Engineer: The target is dephospho-CoA kinase from a Bacteroidales bacterium.

Target sequence: MTKILVTGLIASGKSEVCAYLAQLGYPVYDSDRAAKLLYETIPGLKARVEQAIGRPFSEISSIFSDSSAREALEAVVYPLVKADFKRFASDCGGGTVFFESAVAFGKPQFKDEFDKTVLVRAPYESRLGRNPKVLEREAAQKEMPLDEADYIIVNNAGLQELHDQVDRMIKTFEI

Starting minibinder: MSERERRAERVIRLMKEYFDEILEDYLDEGGTIDEAEAKFLTFILLGGHNHFNLDTEAGVDAFEDYLDELRR

The two are predicted to dock like this:
Amino acid sequence: MTKILVTGLIASGKSEVCAYLAQLGYPVYDSDRAAKLLYETIPGLKARVEQAIGRPFSEISSIFSDSSAREALEAVVYPLVKADFKRFASDCGGGTVFFESAVAFGKPQFKDEFDKTVLVRAPYESRLGRNPKVLEREAAQKEMPLDEADYIIVNNAGLQELHDQVDRMIKTFEI
Amino acid sequence: MSERERRAERVIRLMKEYFDEILEDYLDEGGTIDEAEAKFLTFILLGGHNHFNLDTEAGVDAFEDYLDELRR
Repeated sequence: MTKILVTGLIASGKSEVCAYLAQLGYPVYDSDRAAKLLYETIPGLKARVEQAIGRPFSEISSIFSDSSAREALEAVVYPLVKADFKRFASDCGGGTVFFESAVAFGKPQFKDEFDKTVLVRAPYESRLGRNPKVLEREAAQKEMPLDEADYIIVNNAGLQELHDQVDRMIKTFEI
Repeated sequence: MSERERRAERVIRLMKEYFDEILEDYLDEGGTIDEAEAKFLTFILLGGHNHFNLDTEAGVDAFEDYLDELRR
């Protein structure tokens, strides 16, 4: 069983990489899967969330001024997502499974969960031109360090090249 | 009120507006409050603000632009 994290900034092309992996037949655990888990557990989970953040769910947006509450929320919910991913991976047999997330690499609940990490990047020097907002947005985002990735996919030359890079990654990882 | 507090209040307002929009969209299309709440939890934990450095004005500006794109 090989568990691979696919990460990258917003608009990096991470979801297109994962869509291609799914088309090739690899199981991918993504945010839609996590949302289904949370929906299936929300009746009991909501009370646990409220207890952890110390306020009703209707006030949940206030946690953005309360780092303690944010960490408490993460401590309740991330273990559920991690457990669901482990079950998802187990249900897929002995092959390779991918987890799509921009944030899991930086969270303690996901430490040591993945055998390999793939970073998807869309450098601002794309052929679509120079957009000052894209440069500002990239500078304002958090990205994992390049030397911590086991493989880097650069999304700067269109869809076919992106798929070719995924194909090369598959060969490199022997999956 | 400090700059940090003003930025935090701005983020709180943006997130509350986004949650209210999710809730309204789900209810208008026959969905449930539970579905909207699960979607919002997924957003704040696996996506959303975690992508941005909200300790900076530029990060909050970028986050607002991102939310506007989701609304389109």

Where does it sit?

Analyst: Against a largely helical surface and nearby loops, mixing hydrophobic and charged side chains. All structures and binding effects here are computed, not measured.

Engineer: After the binder substitution H49G, does binding go down?

Analyst: No, it is predicted to rise, making this the running best. The loop histidine rested against target F64, which glycine only grazes. Binder L46 now meets target Y78 and V81, and binder N50 switches its hydrogen bond from target K107 to Y78. Glycine may let the loop settle better.

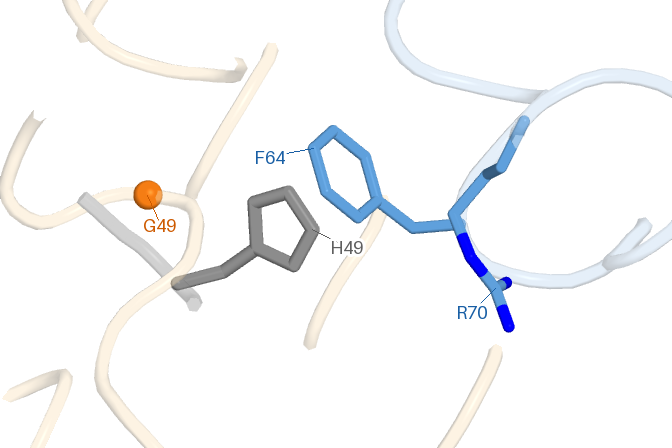
H49G near target F64 and R70, with old side chains gray, new ones orange and target residues blue. These views use one predicted model apiece and draw its polar contacts as dashes; the discussion ignores those that don't recur across predictions.

Engineer: Is K16R/L41F/L45F worth making?

Analyst: Probably not; predicted binding falls sharply. Binder L45 nestled among target L73, E74, V77 and Y78, whereas phenylalanine hardly makes contact. Binder F41 trades target L73 for other neighbors, and R16 loses a backbone hydrogen bond to target S61. The rings may be too bulky, but no substitution is isolated.

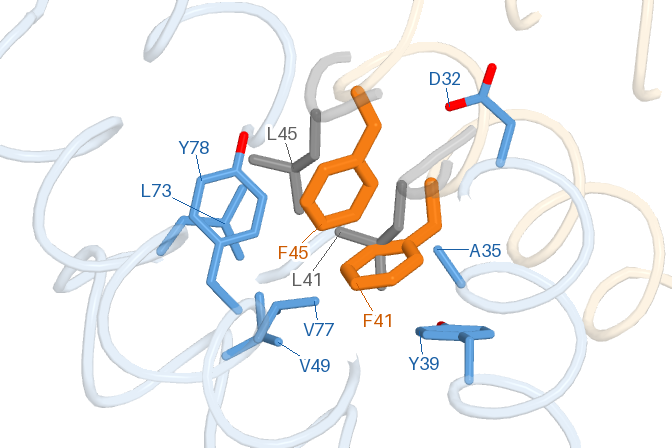
L41F and L45F among target Y39, L73, V77 and Y78.

Engineer: What's the likely effect of K16R alone?

Analyst: Likely no real change, so lysine stays. This first-helix position keeps its bond to target S61, which points to the phenylalanines as the previous step's problem.

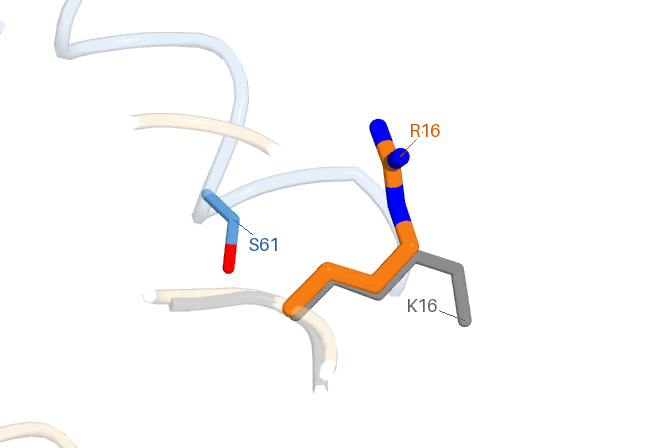
K16R beside target S61.

Engineer: Is G30N/E35D/E37D tolerated without loss of affinity?

Analyst: No, the prediction is much worse, with no reliable pose. In the second helix, binder E35 touched target Y39 and binder E37 paired with target K46; the loop glycine had no steady contact. Aspartates may fall short, though the cause is unresolved.

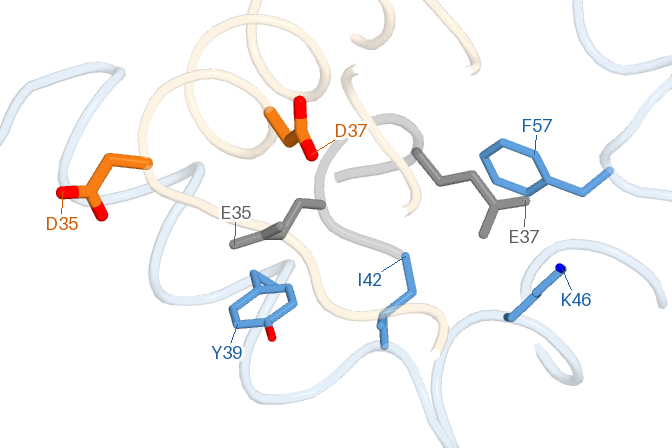
E35D and E37D overlaid on the earlier pose, near target Y39 and K46.

Engineer: Would L46R loosen the grip?

Analyst: Yes, in the model. Leucine, late in the second helix, packed against target Y78 and V81. Arginine forms a salt bridge with target D32 but approaches positively charged target K14. The bridge apparently cannot repay the repulsion and lost packing.

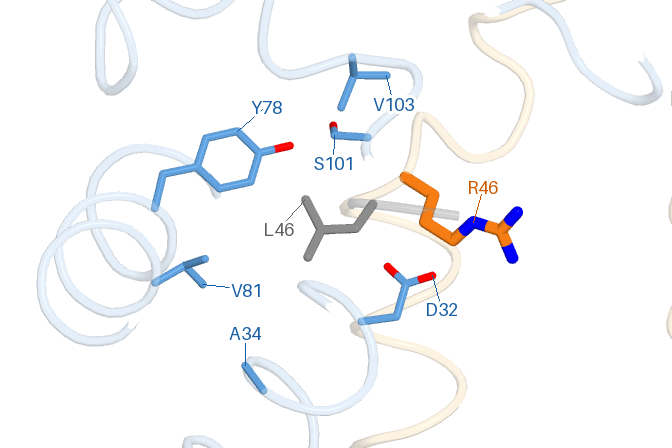
L46R near target D32, Y78 and V81.

Engineer: How would F19I/E35Y/I44Y change engagement?

Analyst: Predicted engagement weakens greatly, and the binder cannot be placed with confidence. The original residues touched target F57, Y39 and the I60/F64 pair, respectively. Tyrosine might crowd that pair, but any of the substitutions could be responsible.

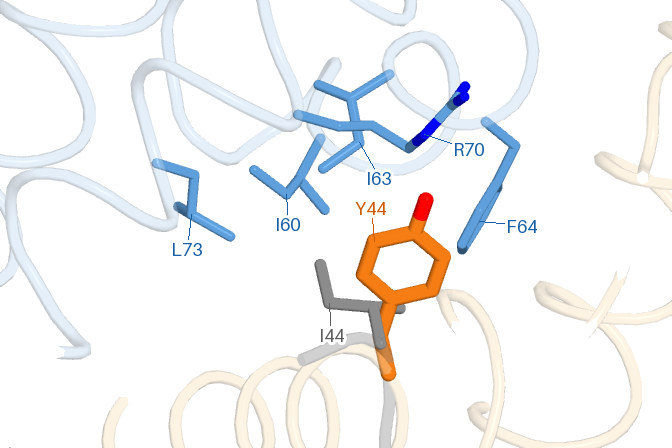
I44Y near target I60, F64 and L73.

Engineer: Does binding drop with E35Q?

Analyst: No, it is expected to improve, and this becomes the running best. Both side chains lie against target Y39, so the contacts don't explain the gain. Removing a charge while keeping the length may help.

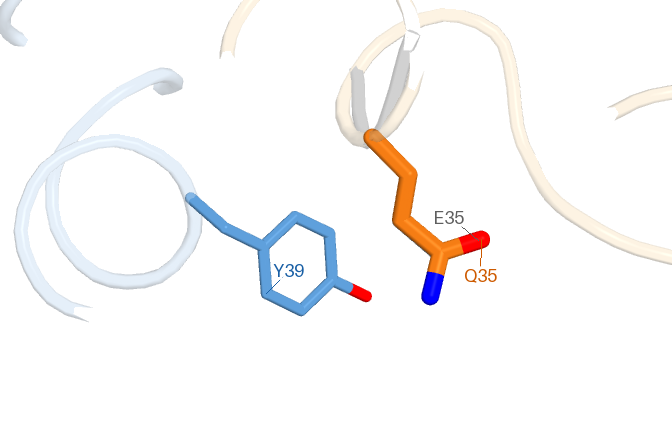
E35Q beside target Y39.

Engineer: What about N50R? Worth it?

Analyst: Not for binding; little change is expected, so asparagine stays. From the binder's loop, it hydrogen-bonds to target E74, Y78 and K142. Arginine instead makes a salt bridge with E74 but approaches the like charge of target K107. These effects may cancel.

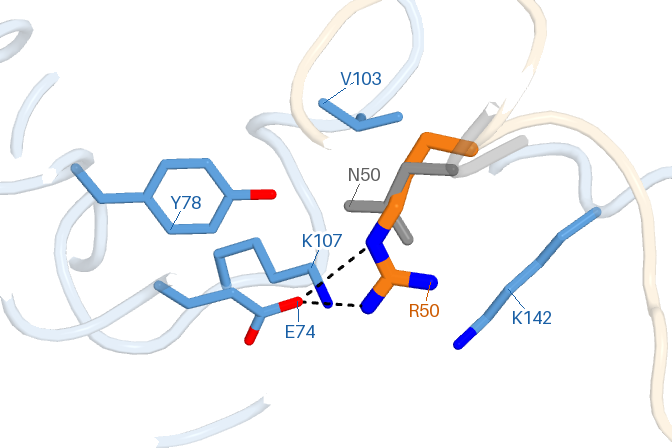
N50R among target E74, Y78 and K107.

Engineer: What is T42V likely to do?

Analyst: Likely reduce binding. Valine keeps the second helix against target S31 and A35 and adds A34, but binder L45 loses target E74 and binder N50 loses its bond to target K142. The shapes are similar, so threonine's hydroxyl may matter.

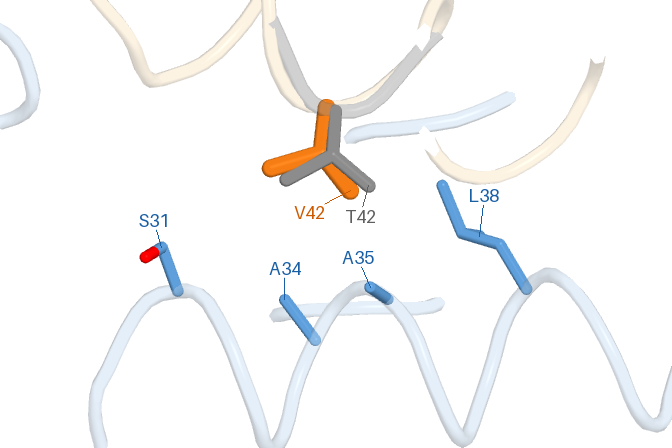
T42V beside target S31, A34 and A35.

Engineer: Is A38E tolerated?

Analyst: No, much of the predicted affinity is lost. This second-helix alanine fitted against target L38 and Y39. Glutamate keeps those neighbors and adds target A35, while binder H51 loses contacts with target L9 and Q141. A larger, charged group here probably shifts the binder.

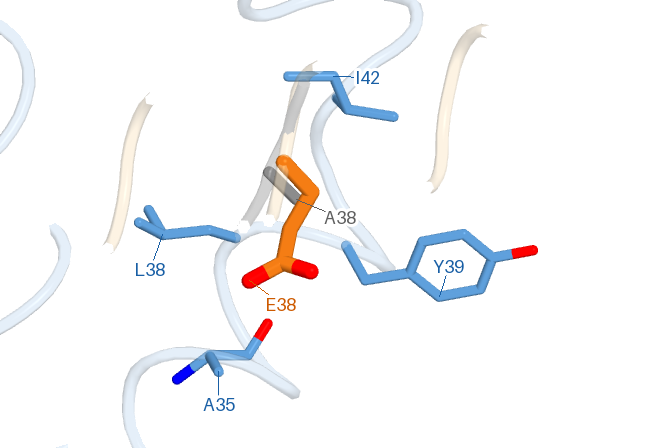
A38E against target A35, L38 and Y39.

Engineer: Would an F40Q variant lose its hold?

Analyst: Yes, the modelled hold loosens markedly. The second-helix phenylalanine covered target I60, which glutamine merely brushes, and binder F19 leaves target F57. A polar amide seems a poor replacement on this hydrophobic patch.

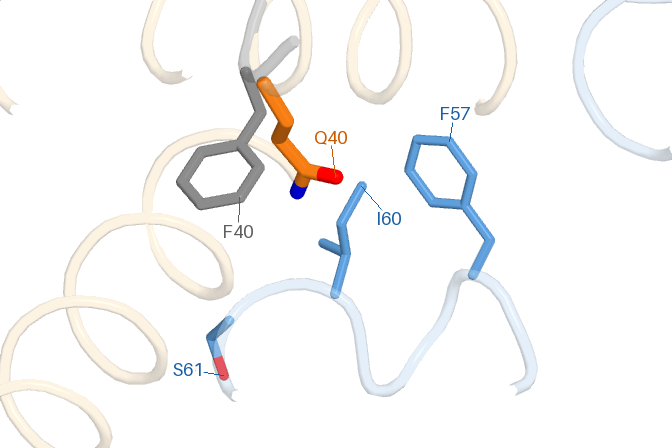
F40Q near target F57, I60 and S61.

Engineer: How does F40N/L45Y/F52Y affect engagement?

Analyst: It is predicted to be far weaker, with no trustworthy pose. Binder F40 met target I60, binder L45 lay by target L73 and V77, and binder F52 touched target I10, R137 and Q141. The result echoes earlier losses with a polar residue at 40 and a ring at 45, without separating them.

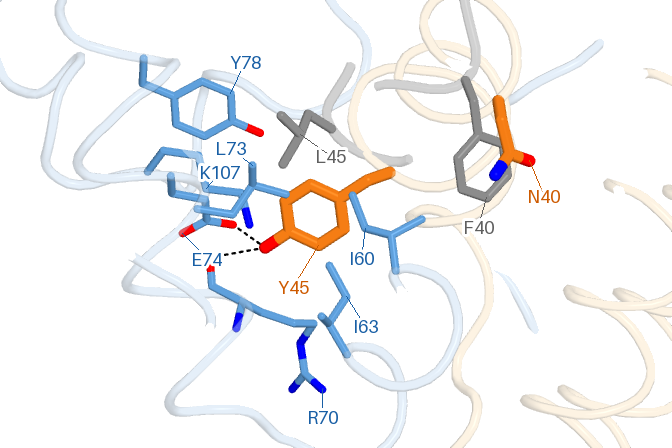
F40N and L45Y near target I60, L73 and Y78.

Engineer: Does binding go down after Q35M/H51F/F52V?

Analyst: Yes, steeply in the prediction, and placement becomes uncertain. Binder Q35 touched target Y39. In the binder's loop, H51 hydrogen-bonded to target Q141 and K142, while F52 shared target I10 with it. Phenylalanine lacks histidine's polar nitrogens and valine covers less surface, but their individual costs are unknown.

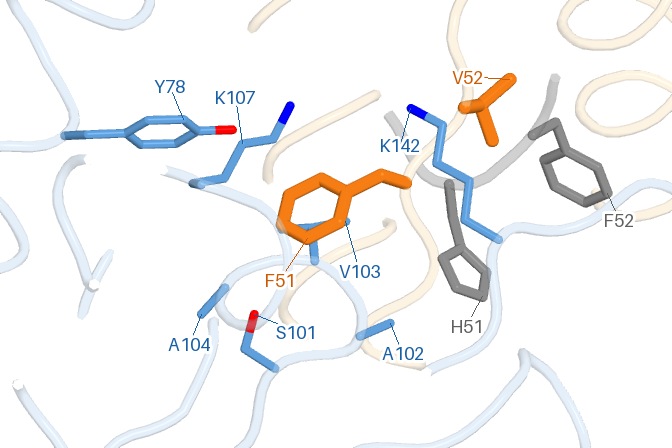
H51F and F52V overlaid on the earlier pose, near target A102 and K142.

Engineer: Is A62Y worthwhile?

Analyst: Probably not; a large loss is predicted. This third-helix alanine sat against target R137. Tyrosine reaches target A140 and hydrogen-bonds to Q141, while the salt bridge to R137 passes from binder E69 to D65. Binder N50 also loses its bond to target K142, suggesting that the bulk disturbs the fit.

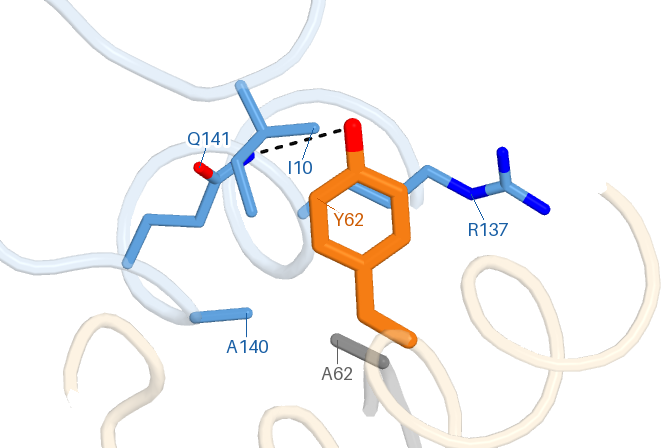
A62Y near target R137, A140 and Q141.

Engineer: And the likely effect of E3A/D34E/E69D?

Analyst: Likely a gain, so all are kept. Binder position 3 has no steady contact either way. Position 34, which touched target Y39 and I42, now only skims Y39, and position 69 retains its salt bridge to target R137. Binder I12 gains target S65, but no single substitution can take the credit.

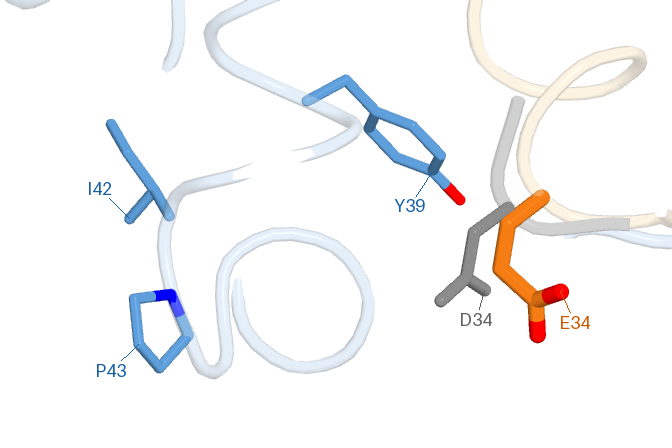
D34E near target Y39, I42 and P43.

Engineer: Which design is best overall?

Analyst: The one carrying E3A/D34E/E35Q/H49G/E69D. Its modelled interface is confident, and predicted binding is far better than at the start.

Final sequence: MSARERRAERVIRLMKEYFDEILEDYLDEGGTIEQAEAKFLTFILLGGGNHFNLDTEAGVDAFEDYLDDLRR

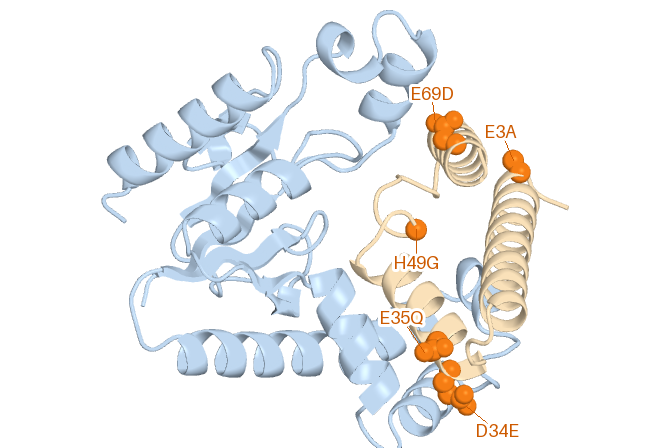
The final complex, target pale blue and binder pale orange, with changed side chains as orange spheres.

Engineer: So what does this target want from a binder?

Analyst: The predictions favor hydrophobic coverage of target F57, I60, F64, L73 and Y78, supplied by binder F19, F40 and I44 and leucines at 41, 45 and 46. They favor alanine at binder positions 38 and 62, threonine at 42, glutamine at 35 and glycine at 49. Binder N50 through N53 hold the target's loops with hydrogen bonds and ring packing, while acidic binder residues 37, 65 and 69 pair with target K46, K133 and R137.

Arginine is tolerated at binder positions 16 and 50 without predicted benefit. Avoid enlarging those alanines, making 40 polar or putting arginine at 46. Rings at 41, 44 and 45 are also suspect, although they appear only in combinations.